# Reading a minibinder interface on a Tepidibacillus Rieske protein

The surface covered by this binder lies near the N-terminus of a Rieske domain-containing protein from Tepidibacillus. It consists of two helical stretches and the loop between them, with hydrophobic side chains bordered by charged ones. The binder is a three-helix miniprotein of 64 residues.

The target, possibly one domain of a longer protein: MNRAEFLSQMKKSLLEAAKEFVSPLIEEDVEKIDQLFDEMTGVKRHTLGHLHPKAFIGVKDLFLENRSISLYSNGEEMKALDKTCPICHTFIQWIPFEKKLICLACNKQYFIEKNEGQFVPKFYPLKEKDGKWFVLIEKM

The starting binder: QSIIEELEKEIKRLYEKIKKMSNKKSSKFLNAVRALMAFASGDEKLYEVIEAFLKIIVKRLQKN

The predicted pose of the binder on its target:
Amino acid sequence: MNRAEFLSQMKKSLLEAAKEFVSPLIEEDVEKIDQLFDEMTGVKRHTLGHLHPKAFIGVKDLFLENRSISLYSNGEEMKALDKTCPICHTFIQWIPFEKKLICLACNKQYFIEKNEGQFVPKFYPLKEKDGKWFVLIEKM
Amino acid sequence: QSIIEELEKEIKRLYEKIKKMSNKKSSKFLNAVRALMAFASGDEKLYEVIEAFLKIIVKRLQKN
Repeated sequence: MNRAEFLSQMKKSLLEAAKEFVSPLIEEDVEKIDQLFDEMTGVKRHTLGHLHPKAFIGVKDLFLENRSISLYSNGEEMKALDKTCPICHTFIQWIPFEKKLICLACNKQYFIEKNEGQFVPKFYPLKEKDGKWFVLIEKM
Repeated sequence: QSIIEELEKEIKRLYEKIKKMSNKKSSKFLNAVRALMAFASGDEKLYEVIEAFLKIIVKRLQKN
């Protein structure tokens, strides 16, 4: 069992056990505990400002935690992914009209709406709180 | 005295306070805390997070 798996299981176990003897933990407490455990796993929350699924259609590129990251939105769902090929670690390229990513070095492609292809990009979790969106990225 | 020793002392104090305030209803929780402390052994960041977590629990126990 690796470090991140242990800490995730421990968070769940601690929260479940605490509910047995503490009068109800409020949503604020649960969010603080989630944030503490993100810190334990080396994960940092980055605000996306006012970017949200309905704010745009297409791709917006970001540079966060020394990583090139793409936000993709189809107007209803938003996804965050690493702009490097998981196989050869070169930059992957968008073909927006086809809703796909290609790796020119490997000559492989991935279709984001179908979630199918010859590789799968690394996705980063997104969280929404009070209308604000965040991306979760492991610290270097 | 090191920062790690200070954190360990505070975590122990919070642990015992939870044990007393919960009248032994916290045994599963406290067993999990001990397992987490063993995993964290000597890691200042993990100890800081454990301390902060225990403070949240104590605060809620005090508010009934």

All structures and outcomes here come from model predictions, and none from experiments. Each candidate is made from the parent sequence, meaning the best design so far, and compared with it. Edits always refer to binder positions.

## Around the binder's second helix

The first candidate combines K25M, D43Y and I56P. In the parent, K25 grazes target F21, D43 forms a salt bridge with target R3, and I56 rests against target D29 and K32. By the model, it is far less likely to bind, and it is dropped. No reliable pose emerges. A proline could disrupt the binder's third helix, and tyrosine cannot keep the salt bridge, but the three edits cannot be judged separately.

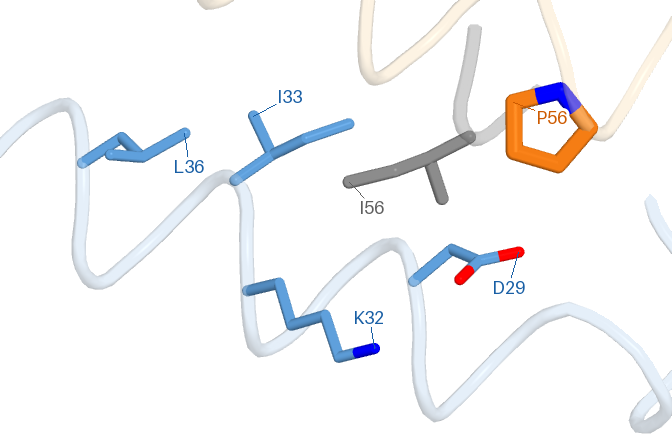
I56P near target D29, K32, I33 and L36, with the old side chain gray, the new one orange and target residues blue, as in all the close-ups. Only one of the repeated predictions is pictured each time, with dashes for its possible hydrogen bonds; only those that persist from model to model count as bonds in the text.

V33E changes a valine on the second helix that only brushes target L14. The result is far inferior by the score, and valine stays. The model cannot place this binder with confidence. So light a contact hardly explains the loss, though a charge here may be too sheltered from water.

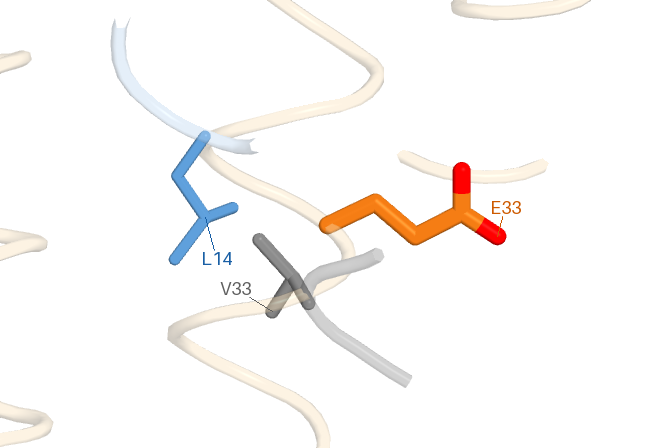
V33E laid onto the parent's pose, beside target L14.

K25R swaps one positive side chain for another, in the binder loop that skims target F21. The score is about level, so the parent is retained. The arginine packs against F21, and binder F53 picks up target L15, without evident benefit.

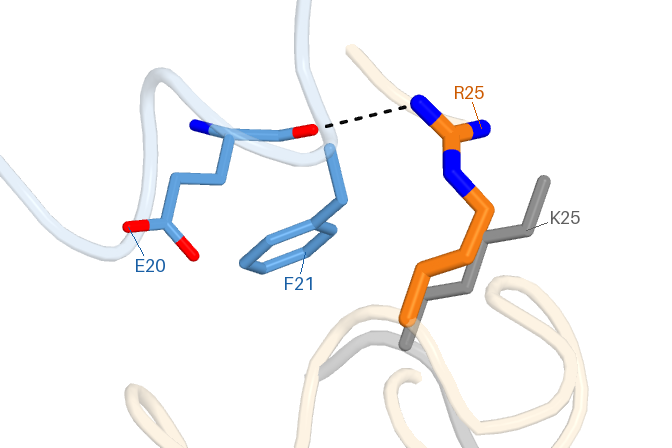
K25R with target E20 and F21.

A32D puts an acid in place of a small alanine lying against target L14. This candidate is more likely to bind, by the model, and becomes the parent sequence. The aspartate keeps L14, reaches target M10 and hydrogen-bonds to target S13. That hydroxyl partner probably makes a charge acceptable beside hydrophobic residues. Elsewhere, binder R60 meets target L25 and binder N64 hydrogen-bonds to target S23, while binder D43 loses its salt bridge to target R3.

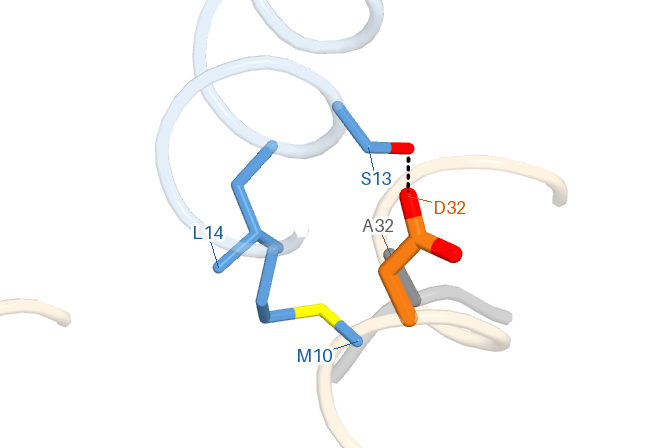
A32D with target M10, S13 and L14.

## The two ends of the site

N31R and V49I arrive together. Binder N31 has no lasting target contact, while V49, on the third helix, touches target L36 and M40. The pair is superior by the score, and both edits are carried forward. Binder R31 still makes no consistent contact, and I49 adds target E39 to its neighbours. The extra methyl group may fill space better, although neither edit is tested alone.

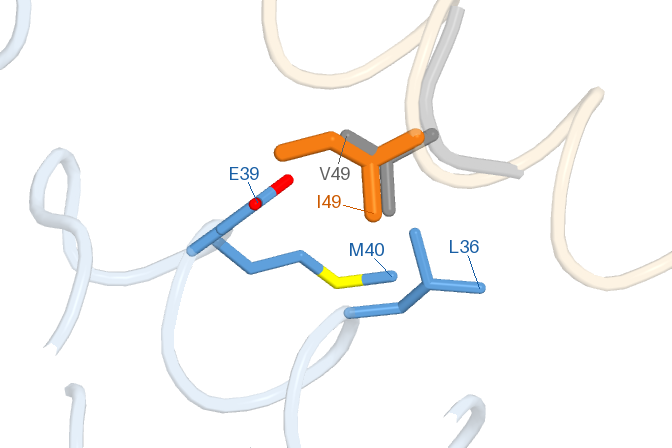
V49I with target L36, E39 and M40.

K25R is tried on this new parent, where the lysine leans on target E20. The model finds it about as likely to bind, and lysine stays. The arginine hydrogen-bonds to the backbone of E20, perhaps gaining little because water can serve that exposed edge equally well.

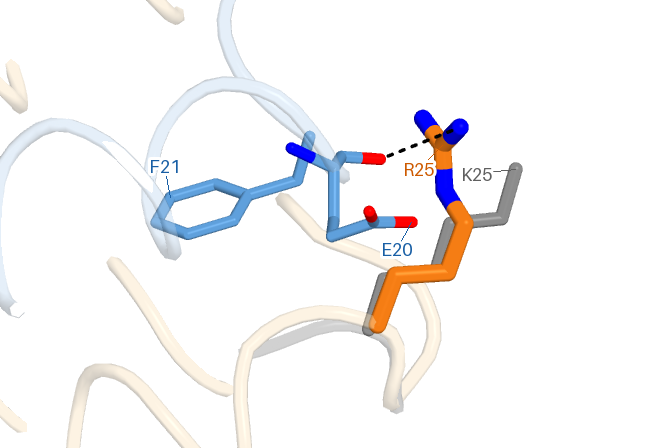
K25R beside target E20 and F21.

The next candidate carries L46D, A52E and N64Q. On the third helix, L46 touches target M40 and A52 touches target L36, while the terminal N64 now just grazes target S23. By the model, this one is more likely to bind, and all three edits enter the parent sequence.

Binder D46 keeps M40 and forms a salt bridge with target R3, and binder E52 still lies against target L36. Binder Q64 packs on target V22 and hydrogen-bonds to the backbone of target F21 and S23, as well as to the S23 side chain. Binder F39 and I50 also gain contact with target M40. Polar anchors at both ends of the site plausibly help, but the credit belongs to the set.

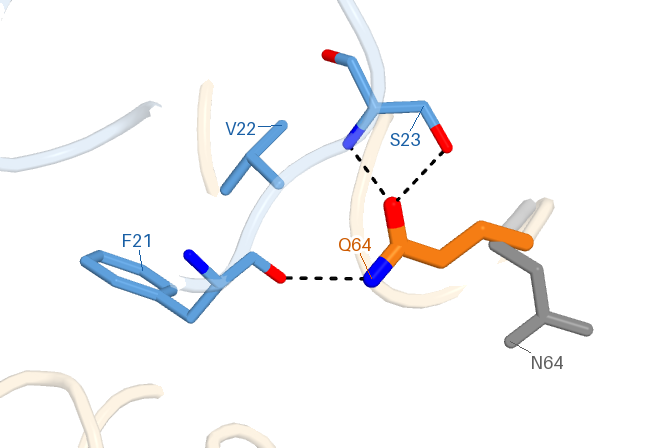
N64Q with target F21, V22 and S23.

## The central patch and its rim

F53D and R60L both alter the third helix. F53 sits among target L14, I33 and F37, and R60 lies against target L25 while forming a salt bridge with target D29. The candidate is far inferior by the score and is set aside. It has no dependable pose. Either putting an acid into a hydrophobic cluster or removing the partner of a target acid could account for this.

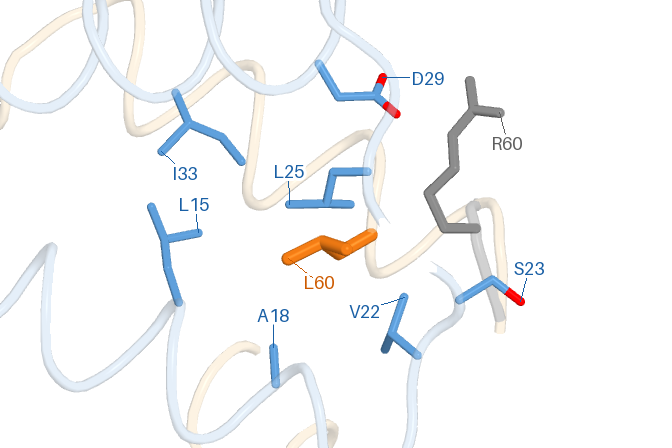
R60L laid onto the parent's pose, with target L15, A18, V22, S23, L25, D29 and I33.

F29Y and I50Y introduce two tyrosines. Binder F29 nestles among target L14, A17, A18 and F21, and binder I50 touches target M40. The model rates binding far less likely, so neither is kept. The complex is too uncertain to show new contacts. The added hydroxyl at 29 may lack a partner, or the ring at 50 may be too bulky.

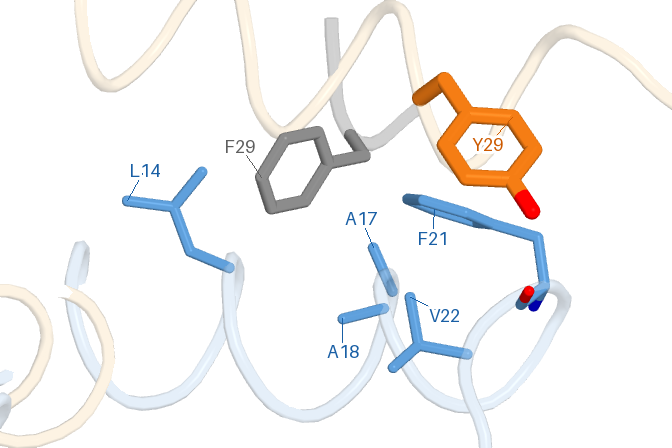
F29Y laid onto the parent's pose, with target L14, A17, A18, F21 and V22.

S22D, A40N and Q64T come next. Binder S22 rests on target F21, A40 brushes target M40, and Q64 holds the target loop through hydrogen bonds. By the score the combination is inferior, and the parent stands. Binder D22 still touches F21 and N40 gains a hydrogen bond to target R3, but T64 merely packs against target S23. Binder L36, F39 and I50 all lose target M40. These losses probably outweigh the new bond, though no single edit can be blamed.

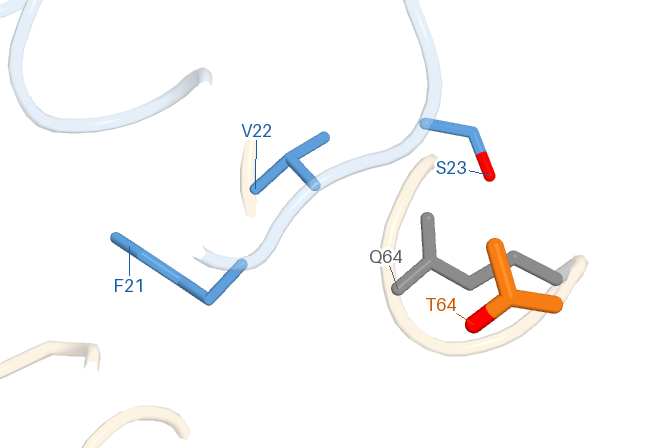
Q64T with target F21, V22 and S23.

F39Y is paired with R60Q. On the second helix, F39 contacts target R3, F6, L7 and M40, while binder R60 has its contacts with target L25 and D29. This candidate is far less likely to bind, by the model, and is discarded. The binder shifts position, and neither new residue holds a consistent target contact. A hydroxyl in a greasy pocket and a lost charge pair are both plausible causes.

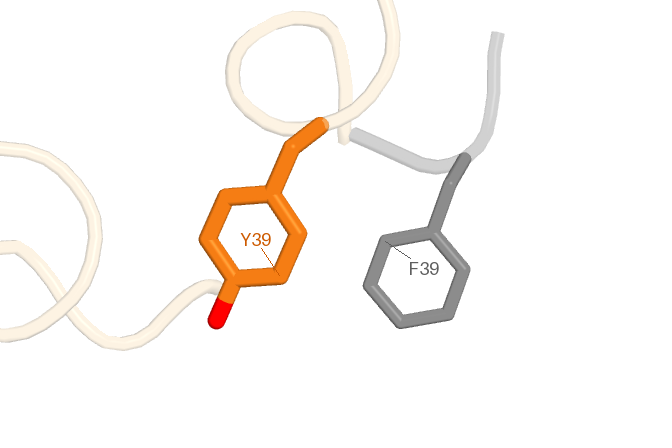
F39Y, with the parent binder laid onto the candidate's pose and no target residue near enough to draw.

F39L and I56T shrink two side chains: the same phenylalanine, and the isoleucine lying along target D29, K32 and I33. The score marks the pair as far inferior, leaving the parent unchanged. No convincing complex is predicted. Leucine may underfill the space of the ring, and threonine offers less hydrophobic surface than isoleucine, so either could matter.

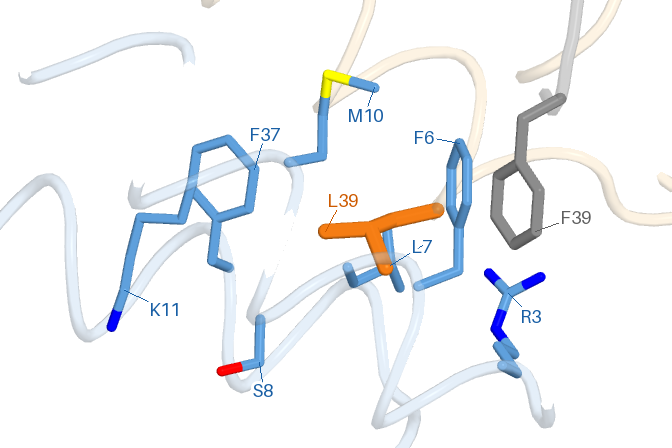
F39L laid onto the parent's pose, with target R3, F6, L7, S8, M10, K11 and F37.

## The third helix and the periphery

K25R now comes with I49L. The lysine lightly touches target E20 and F21, and the isoleucine packs against target L36, E39 and M40. Binding is far less likely, by the model, and the candidate is dropped. Its pose is unresolved. Since K25R alone made little difference on earlier parents, suspicion falls on I49L. Valine and isoleucine both branch next to the backbone, whereas leucine branches farther out and may fit poorly.

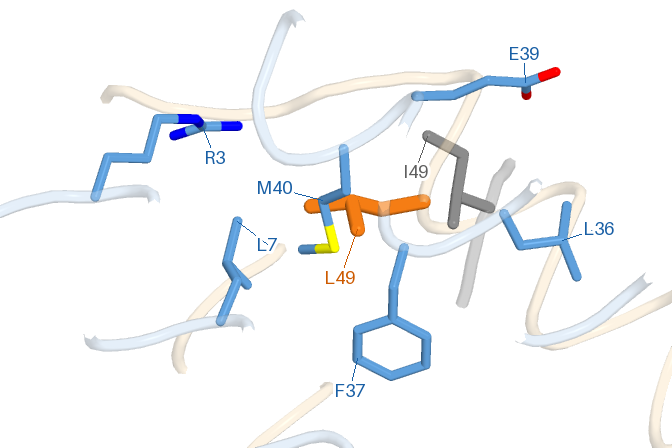
I49L laid onto the parent's pose, with target R3, L7, L36, F37, E39 and M40.

I18L joins I49L in another candidate. Binder I18 reaches from the first helix to target F21, and I49 has the contacts just described. This too is far inferior by the score and is not kept. Again the model finds no trustworthy placement. The shared edit strengthens the case against leucine at 49, and leaves the effect of I18L unknown.

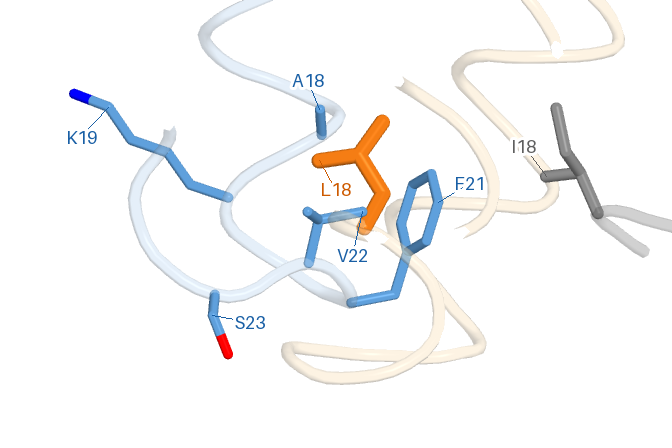
I18L laid onto the parent's pose, with target A18, K19, F21, V22 and S23.

K9R alters a lysine on the first helix with no regular target contact. It is neither superior nor inferior by the score, and the parent remains. Arginine also stays clear of the target, which probably explains the tie.

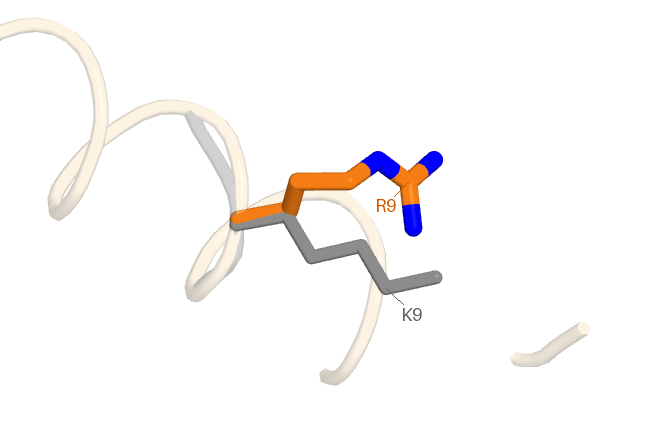
K9R, with no target residue near enough to draw.

K28D reverses the charge of a second-helix residue that hydrogen-bonds to target S13 and packs against target A17. The model considers binding about equally likely, so lysine is retained. The aspartate loses the hydrogen bond and only skims A17. That bond seems dispensable, perhaps because binder D32 also engages S13.

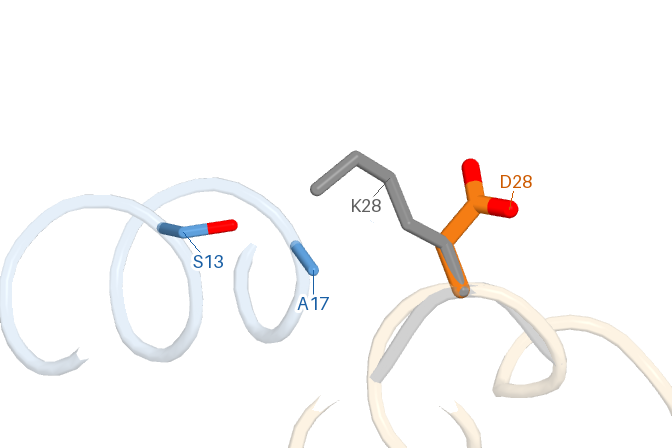
K28D with target S13 and A17.

K25R is tried alone on the current parent, whose lysine grazes target E20 and F21. The two are roughly tied by the score, and the edit is not adopted. The arginine bonds to the E20 backbone and packs on F21. Its harmlessness here points further to I49L as the trouble in their joint candidate.

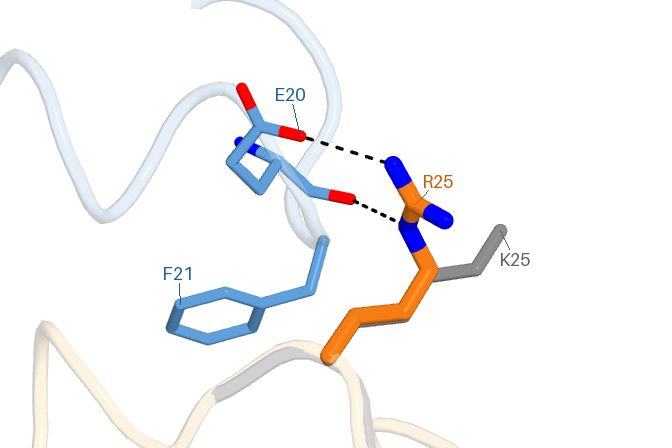
K25R next to target E20 and F21.

I56N places an amide where the third helix meets target D29, K32 and I33. By the model, the candidate is far less likely to bind, and isoleucine stays. No pose is predicted with confidence. Despite its charged neighbours, this position seems to need a hydrophobic side chain that sits well in a helix, which also fits the candidates containing proline and threonine.

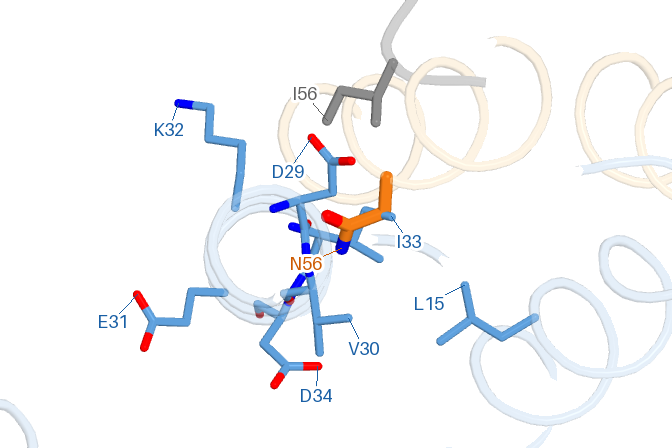
I56N laid onto the parent's pose, with target L15, D29, V30, E31, K32, I33 and D34.

## What the target asks of a binder

The best design carries N31R, A32D, L46D, V49I, A52E and N64Q. It is far superior to the start by the score, and its predicted interface is confident.

Its sequence: QSIIEELEKEIKRLYEKIKKMSNKKSSKFLRDVRALMAFASGDEKDYEIIEEFLKIIVKRLQKQ

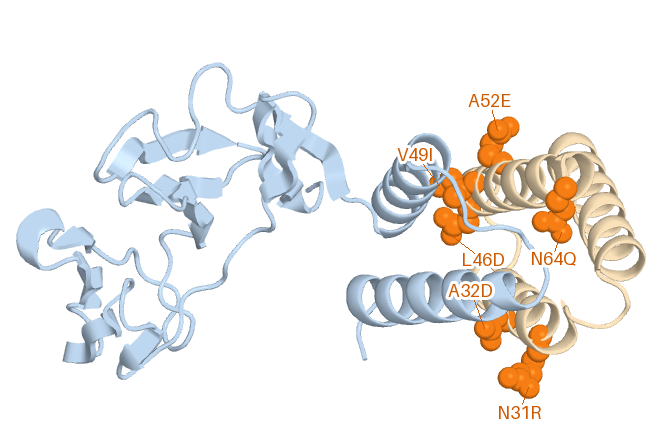
The whole final complex, with the target pale blue, the binder pale orange and side chains that differ from the start as orange spheres.

The predictions favor a hydrophobic centre. Binder F29 and F53 flank target L14, binder F39 covers target F6 and L7, and binder L36, I49 and I50 gather around target M40. Binder I56 lies against target I33, while binder I18 and L61 meet target F21.

Around that centre, they favor polar residues with specific partners: binder D32 with target S13, D46 with target R3, R60 with target D29, and Q64 with the target loop from F21 to S23. Of these, only D32 is supported by an edit made alone. Binder positions 9, 25 and 28 tolerate the single swaps tried, with no predicted gain.

The clearest things to avoid are glutamate at binder position 33 and asparagine at 56, followed by leucine at 49. Every candidate that replaces binder F29, F39, F53 or R60 also fares far worse, always with a second edit present, so the predictions favor keeping those residues without establishing how much each contributes.